The target, a bacterial Ig-like domain-containing protein from Porticoccus sp.: MTASAGTTTTTIDKRSGTLNNLQVWEKITVFSIISGDTTGAATVLLNGIIQKIIVKITDFTTGDGSVDVSLTDNGDNTIFSVTNLADPATHVFSVSESIASEVNIILGFTDPTAAETVTVTLRGI

The starting nanobody, numbered sequentially along its chain: QVQLQESGGGLVQSGGSLRLSCAASRNDIKFPAMGWYRQAPGNQRELVASIIYSGGTYYVDSVKGRFTISRDIAENTVYLQMNSLNPEDTAVYYCKGSSVLRGILNDYWGKGTQVTVSS

Backbone model:
């Protein structure tokens, strides 16, 4: 059991090369949420067009287990926002957002009393 | 750059009510979540209630049904209505707001307001 306070994140870069003539990238950010936190944030480096945002939420243990997800660019402009996502569930959103630098993934969540995971996958070209 | 200011604490008899307020010094900072924490002497600071931007709320079991959190997004203010207070609620209550600016998560805490519930 760690003594750390707050949500930790791990971002996994994936580039699928199963078809050499089709280039699609995927960035997977895992938010590991512990007791006492209500927000999470991660910065993802991107060059391309985000076409899918996939939010997978595990089972929150108590209360109104809802999650808000937003993406901002490096100028703090909101480029995507969704609220009150149900858990446990996987939510898929189609978008078309051109990004040349950084995207900030921002979570707000209401059930910080247990270890939970929110996974945000950005997929595009 | 942003400061949180609590108000509304004080001394109250058991069974009484208090309403805490916490205002941010800037209205242009978005807080994905805001919350109230409390710390009794000798204990660690614990989450009491939180509210996310969309209005979802959380309460620790010991205050459910007695405390109500709410927020005014336009004024960047969060409130805690505390009813049916008992001596176990005695603590310093802190307001917290979390915000992301330029990719950096910043936690902002108020200085705290004392709530004392006499038996």
């Amino acid at each position: 059991m760690t003594a750390s306070a707050g949500t930790t994140t791990t971002t996994i870069d994936k580039r699928s090369g199963t078809l050499n003539n089709l280039q699609v990238w995927e960035k997977i950010t895992v938010f590991s949420i512990i007791s006492g936190d209500t927000t999470g944030a991660a910065t993802v480096l991107l060059n391309g067009i985000i076409q899918k945002i996939i939010v997978k939420i595990t089972d929150f243990t108590t209360g109104d287990g809802s999650v808000d997800v937003s993406l901002t660019d490096n100028g703090d402009n909101t480029i995507f926002s969704v609220t009150n996502l149900a858990d446990p569930a996987t939510h898929v959103f189609s978008v078309s957002e051109s990004i040349a630098s950084e995207v900030n993934i921002i979570l707000g969540f209401t059930d910080p009393t247990a270890a939970e995971t929110v996974t945000v996958t950005l997929r595009g070209i | 750059q942003v400061q949180l200011q609590e108000s509304g604490g004080g001394l109250v008899q058991s069974g009484g009510s208090l309403r805490l307020s916490c205002a941010a010094s800037r209205n242009d900072i978005k807080f994905p979540a805001m919350g109230w924490y409390r710390q009794a002497p000798g204990n660690q600071r614990e989450l009491v209630a939180s509210i996310i931007y969309s209005g979802g709320t959380y309460y620790v079991d010991s205050v459910k049904g007695r405390f109500t959190i709410s927020r005014d997004i336009a004024e960047n203010t969060v409130y805690l209505q505390m009813n049916s207070l008992n001596p176990e609620d005695t603590a310093v209550y802190y307001c917290k707001g979390s915000s992301v600016l330029r990719g950096i998560l910043n936690d902002y805490w108020g200085k705290g307001t004392q709530v004392t519930v006499s038996s």

The site spanned several target strands and their adjoining loops. The nanobody's CDR1 rested on target T38 and I106, CDR2 met D68 and the stretch from G108 to P112, and CDR3 lay across T39, A41 and T43, reaching D76. Every structure and effect on binding described here was computed, not measured. Each variant was compared with its parent, the best design up to that point.

L101R was predicted to leave binding essentially unchanged, and the parent was kept. This CDR3 position only grazed target D76, whether leucine or arginine, so the added positive charge yielded no salt bridge.

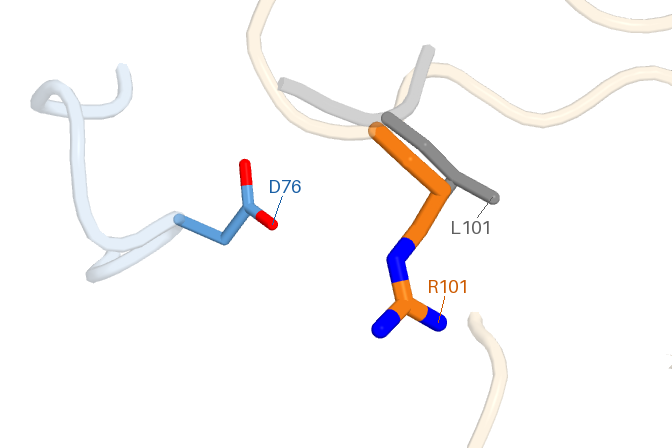
L101R beside target D76, with the old side chain gray, the new one orange and target residues blue. These views use one predicted model apiece and draw its polar contacts as dashes; a bond that most other predictions lack is treated as absent in the text.

T57N/L101Y was predicted to weaken binding. In the parent, T57 of CDR2 brushed target T110, and L101 was similarly peripheral. The variant could not be placed reliably on the target, and those marginal contacts did not explain the loss.

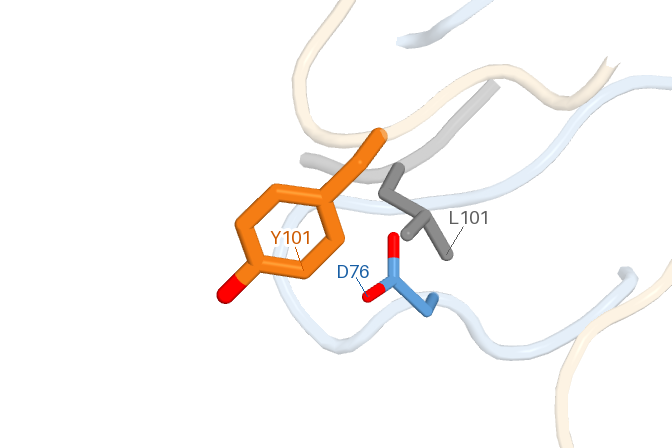
L101Y near target D76.

Weaker binding was predicted for Y58F/L105M. Y58 of CDR2 had rested on target T110 and P112, and L105 of CDR3 on target A41. Removing a hydroxyl or exchanging a branched side chain for a flexible one might have disturbed this packing, but no dependable pose emerged.

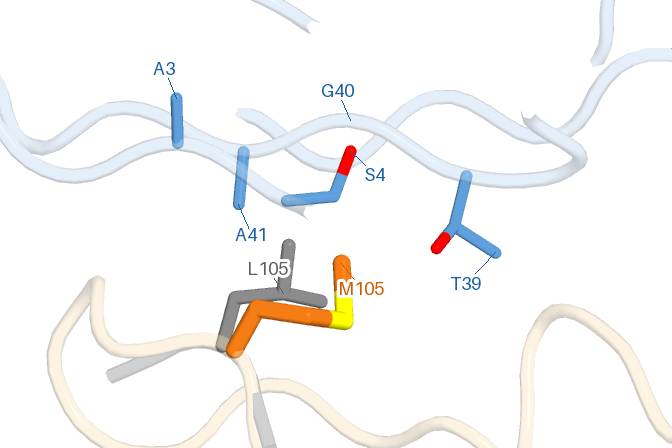
L105M with target S4, T39, G40 and A41.

P32W/L105F was predicted to weaken binding greatly. Both substitutions put aromatic rings where smaller residues had fitted, P32 of CDR1 against target I106 and L105 against target A41. Crowding was plausible, although the binding geometry was left uncertain.

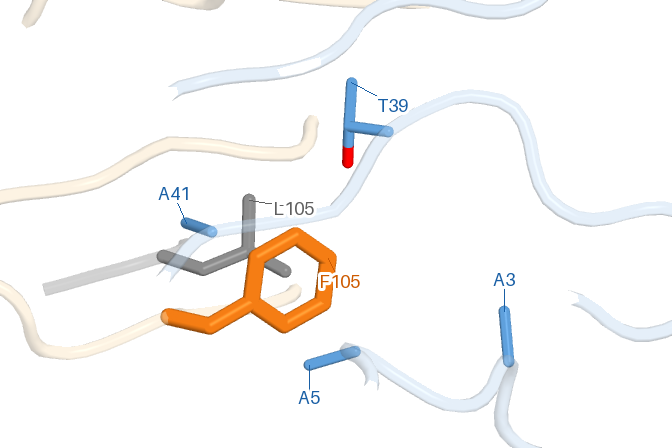
L105F with target A3, A5, T39 and A41.

For S54T/G56Q, the prediction was much weaker binding. S54 of CDR2 had hydrogen-bonded to target D68 through both backbone and side chain and packed against T83, while nearby G56 skimmed target T110. Added bulk at either position could have distorted the loop, but the model found no convincing pose.

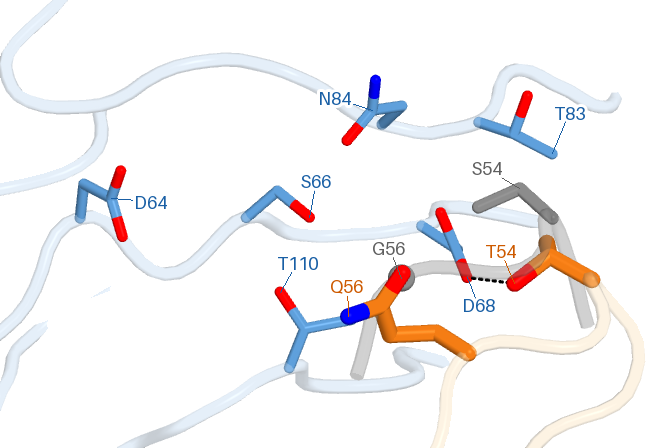
S54T/G56Q among target D64, S66, D68, T83, N84 and T110.

P32W/L101R was predicted to weaken binding sharply. Because L101R alone had been neutral, the tryptophan was the likely cause. Its large ring may not have fitted where proline met target I106, though the variant's placement was unreliable.

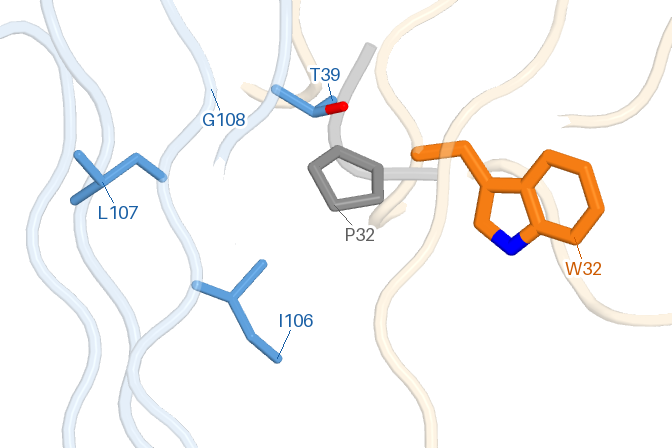
P32W laid onto the parent's pose, near target T39, I106 and G108.

I52T/T57H was predicted to strengthen binding and became the parent. In CDR2, I52 had packed against target D68, G108, F109 and T110. Threonine kept the F109 contact and hydrogen-bonded to D68, suggesting that a small polar residue suited this acidic neighbor. H57 lightly touched target D64 and T110, and framework L47 gained packing on target D111. Neither substitution could be credited alone.

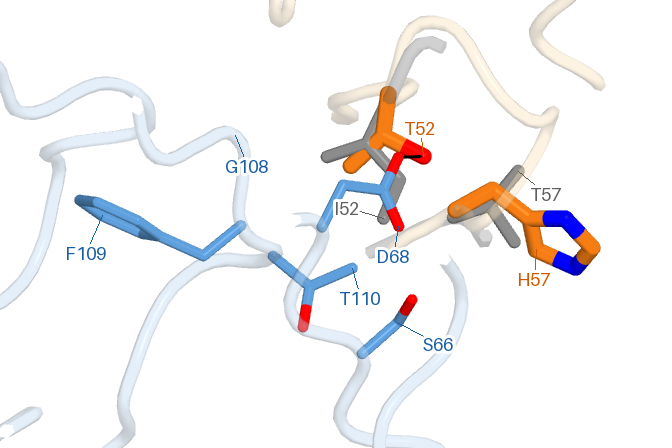
I52T/T57H with target D68, G108, F109 and T110.

A large predicted weakening of binding followed S54K/Y58T. Lysine might have paired with target D68, but it was far longer than the serine bonded there, and threonine removed the ring lying on target T110 and D111. No trustworthy pose was available to distinguish these possibilities.

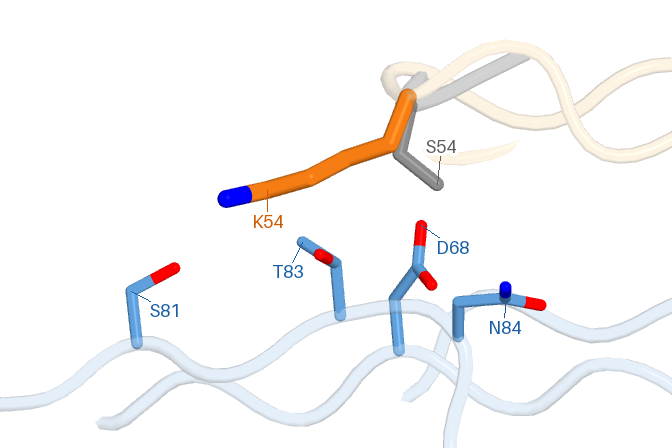
S54K laid onto the parent's pose, near target D68, T83 and N84.

S54T/R102Y was predicted to weaken binding. T54 retained the side-chain hydrogen bond to target D68 and the packing on T83, but lost the backbone bond to D68. In CDR3, Y102 kept arginine's backbone bond to target D76 and added packing there. The lost backbone bond, or the lost positive charge near D76, may have outweighed that gain.

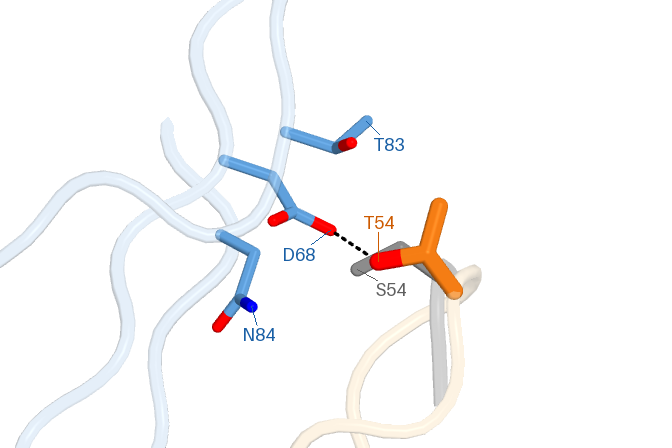
S54T with target D68, T83 and N84.

With T52V/Y53F, binding was predicted to weaken. Each substitution removed a CDR2 hydroxyl. V52 packed against target G108, F109 and T110 but could not hydrogen-bond to D68, while F53 only grazed D68, as tyrosine had. Binder L47 also lost its packing on target D111. The extra packing at position 52 apparently did not compensate.

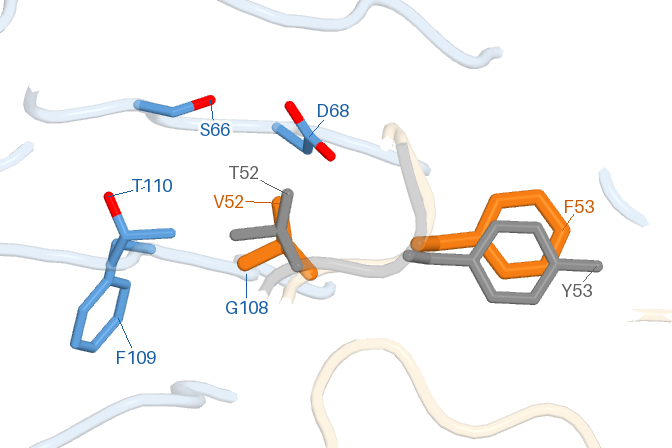
T52V/Y53F with target D68, G108, F109 and T110.

S54G/L105I was predicted to strengthen binding, and both substitutions were carried forward. Glycine gave up serine's side-chain contacts, but its backbone hydrogen-bonded to target N84 as well as D68, perhaps because it could approach more closely. Where leucine had met target S4 and A41, isoleucine lay along T39, G40 and A41, a flat stretch of strand that may have suited its branching near the backbone.

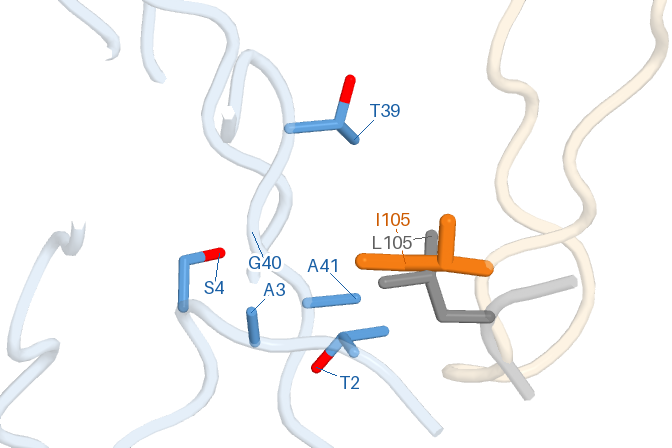
L105I with target S4, T39, G40 and A41.

P32N made little predicted difference to binding and was not retained. Proline had packed against target T39 and I106, whereas asparagine only brushed these and G108. Binder L101 meanwhile gained packing on target D76. Close packing at position 32 therefore seemed dispensable.

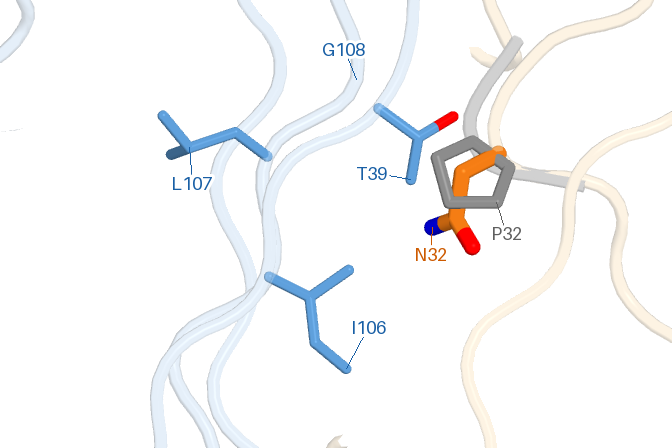
P32N with target T39, I106 and G108.

Stronger binding was predicted for A33N, which became the parent. This CDR1 asparagine preserved alanine's packing on target T38 and added a hydrogen bond to the backbone of F109, which a methyl group could not make. In CDR2, H57 gained a backbone-to-backbone bond with target D64 and Y58 gained packing on target G63, although T52 lost packing on target T110. The benefit probably came from both the new amide and this wider adjustment.

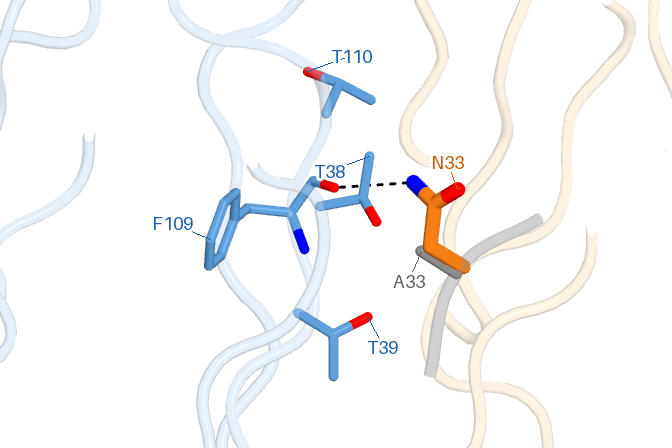
A33N with target T38, T39, F109 and T110.

Y53N/R102G was predicted to weaken binding. Y53 had only skimmed target D68 and T83, and R102 target T43, D76 and N104. The replacements made backbone hydrogen bonds to D68 and D76, respectively, so the contacts did not account for the loss.

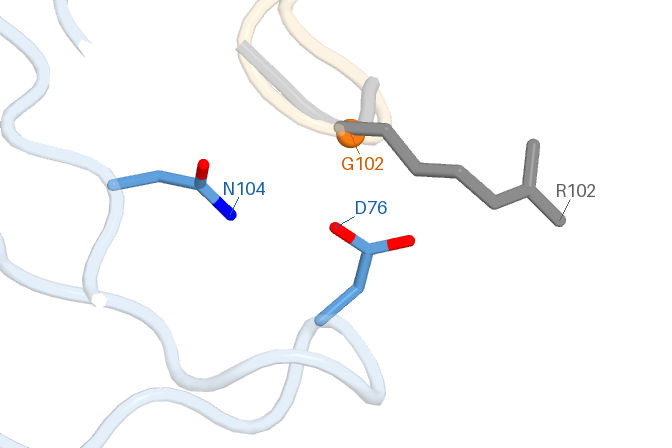
R102G with target D76 and N104.

The reversion G54S was predicted to weaken binding. Serine recovered its side-chain bond to target D68 and its packing on T83, but forfeited the backbone bond to N84. This single substitution showed glycine's own contribution, and suggested that backbone access mattered more here than side-chain contacts.

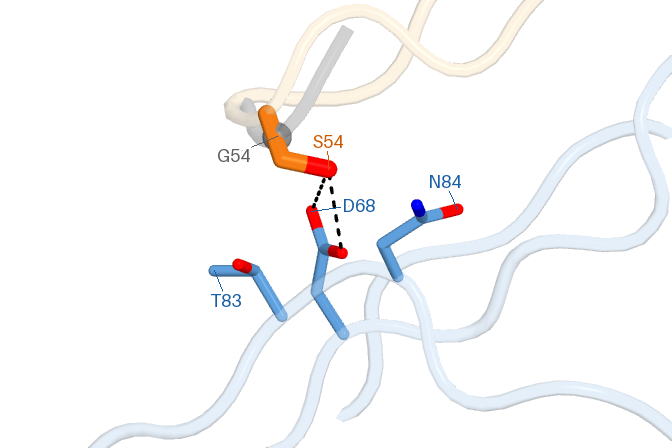
G54S with target D68, T83 and N84.

T52E was predicted to weaken binding severely. In this parent, threonine packed against target F109 but no longer hydrogen-bonded to D68. Glutamate introduced a longer, negatively charged side chain near that aspartate, making repulsion or crowding likely, though no reliable pose confirmed either.

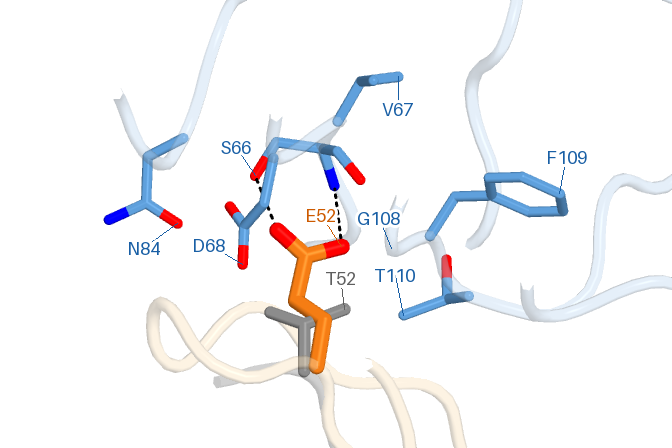
T52E among target S66, D68, F109 and T110.

Y53A/I105F was predicted to weaken binding greatly. A53 made a backbone bond to target D68, where tyrosine had made only glancing contact. F105 kept target T39 but left G40 and A41 for S4 and A5, suggesting that the ring fitted the strand poorly. Loss of the tyrosine could also have contributed.

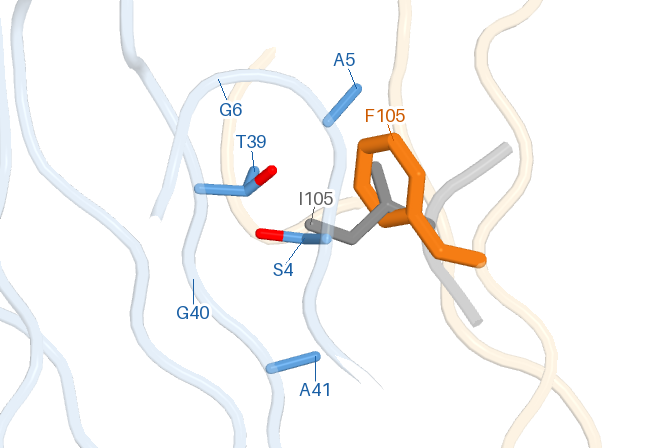
I105F with target S4, A5, T39, G40 and A41.

The best design overall carried A33N/I52T/S54G/T57H/L105I. Its interface was modelled with confidence, and it was predicted to bind much more strongly than the starting nanobody.

Its sequence: QVQLQESGGGLVQSGGSLRLSCAASRNDIKFPNMGWYRQAPGNQRELVASITYGGGHYYVDSVKGRFTISRDIAENTVYLQMNSLNPEDTAVYYCKGSSVLRGIINDYWGKGTQVTVSS

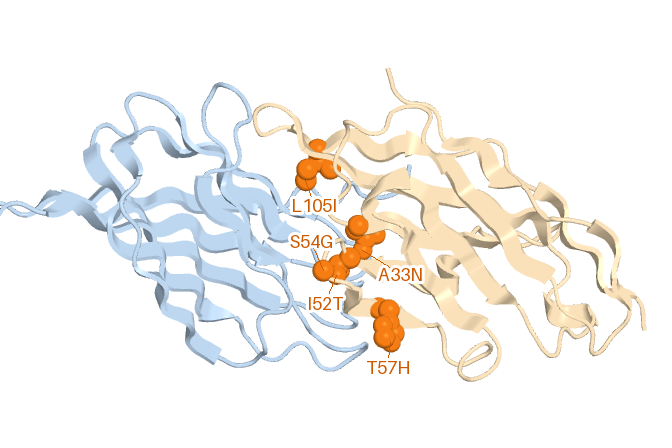
The final complex, with the target pale blue, the binder pale orange and side chains that differ from the start as orange spheres.

Against this target, the predictions favored compact side chains and hydrogen bonds involving backbone atoms. The clearest preferences, each isolated by a single substitution, were asparagine at binder position 33, reaching the target's F109 backbone, and glycine at 54, bonding to target D68 and N84. The best design also placed a small, uncharged threonine at 52 against target F109, histidine at 57 with its backbone bonded to target D64, and tyrosine at 58 on target T62, G63 and T110. In CDR3, branched aliphatic residues covered the target's strands, with V100 on A41 and I106, and I105 along T39 to A41.

The predictions argued against tryptophan at binder position 32, glutamate at 52 and even a small side chain at 54. Phenylalanine at 105 and replacements of Y53, Y58 or R102 also fared poorly, though they were tried only in pairs. Additional contacts did not by themselves ensure stronger predicted binding.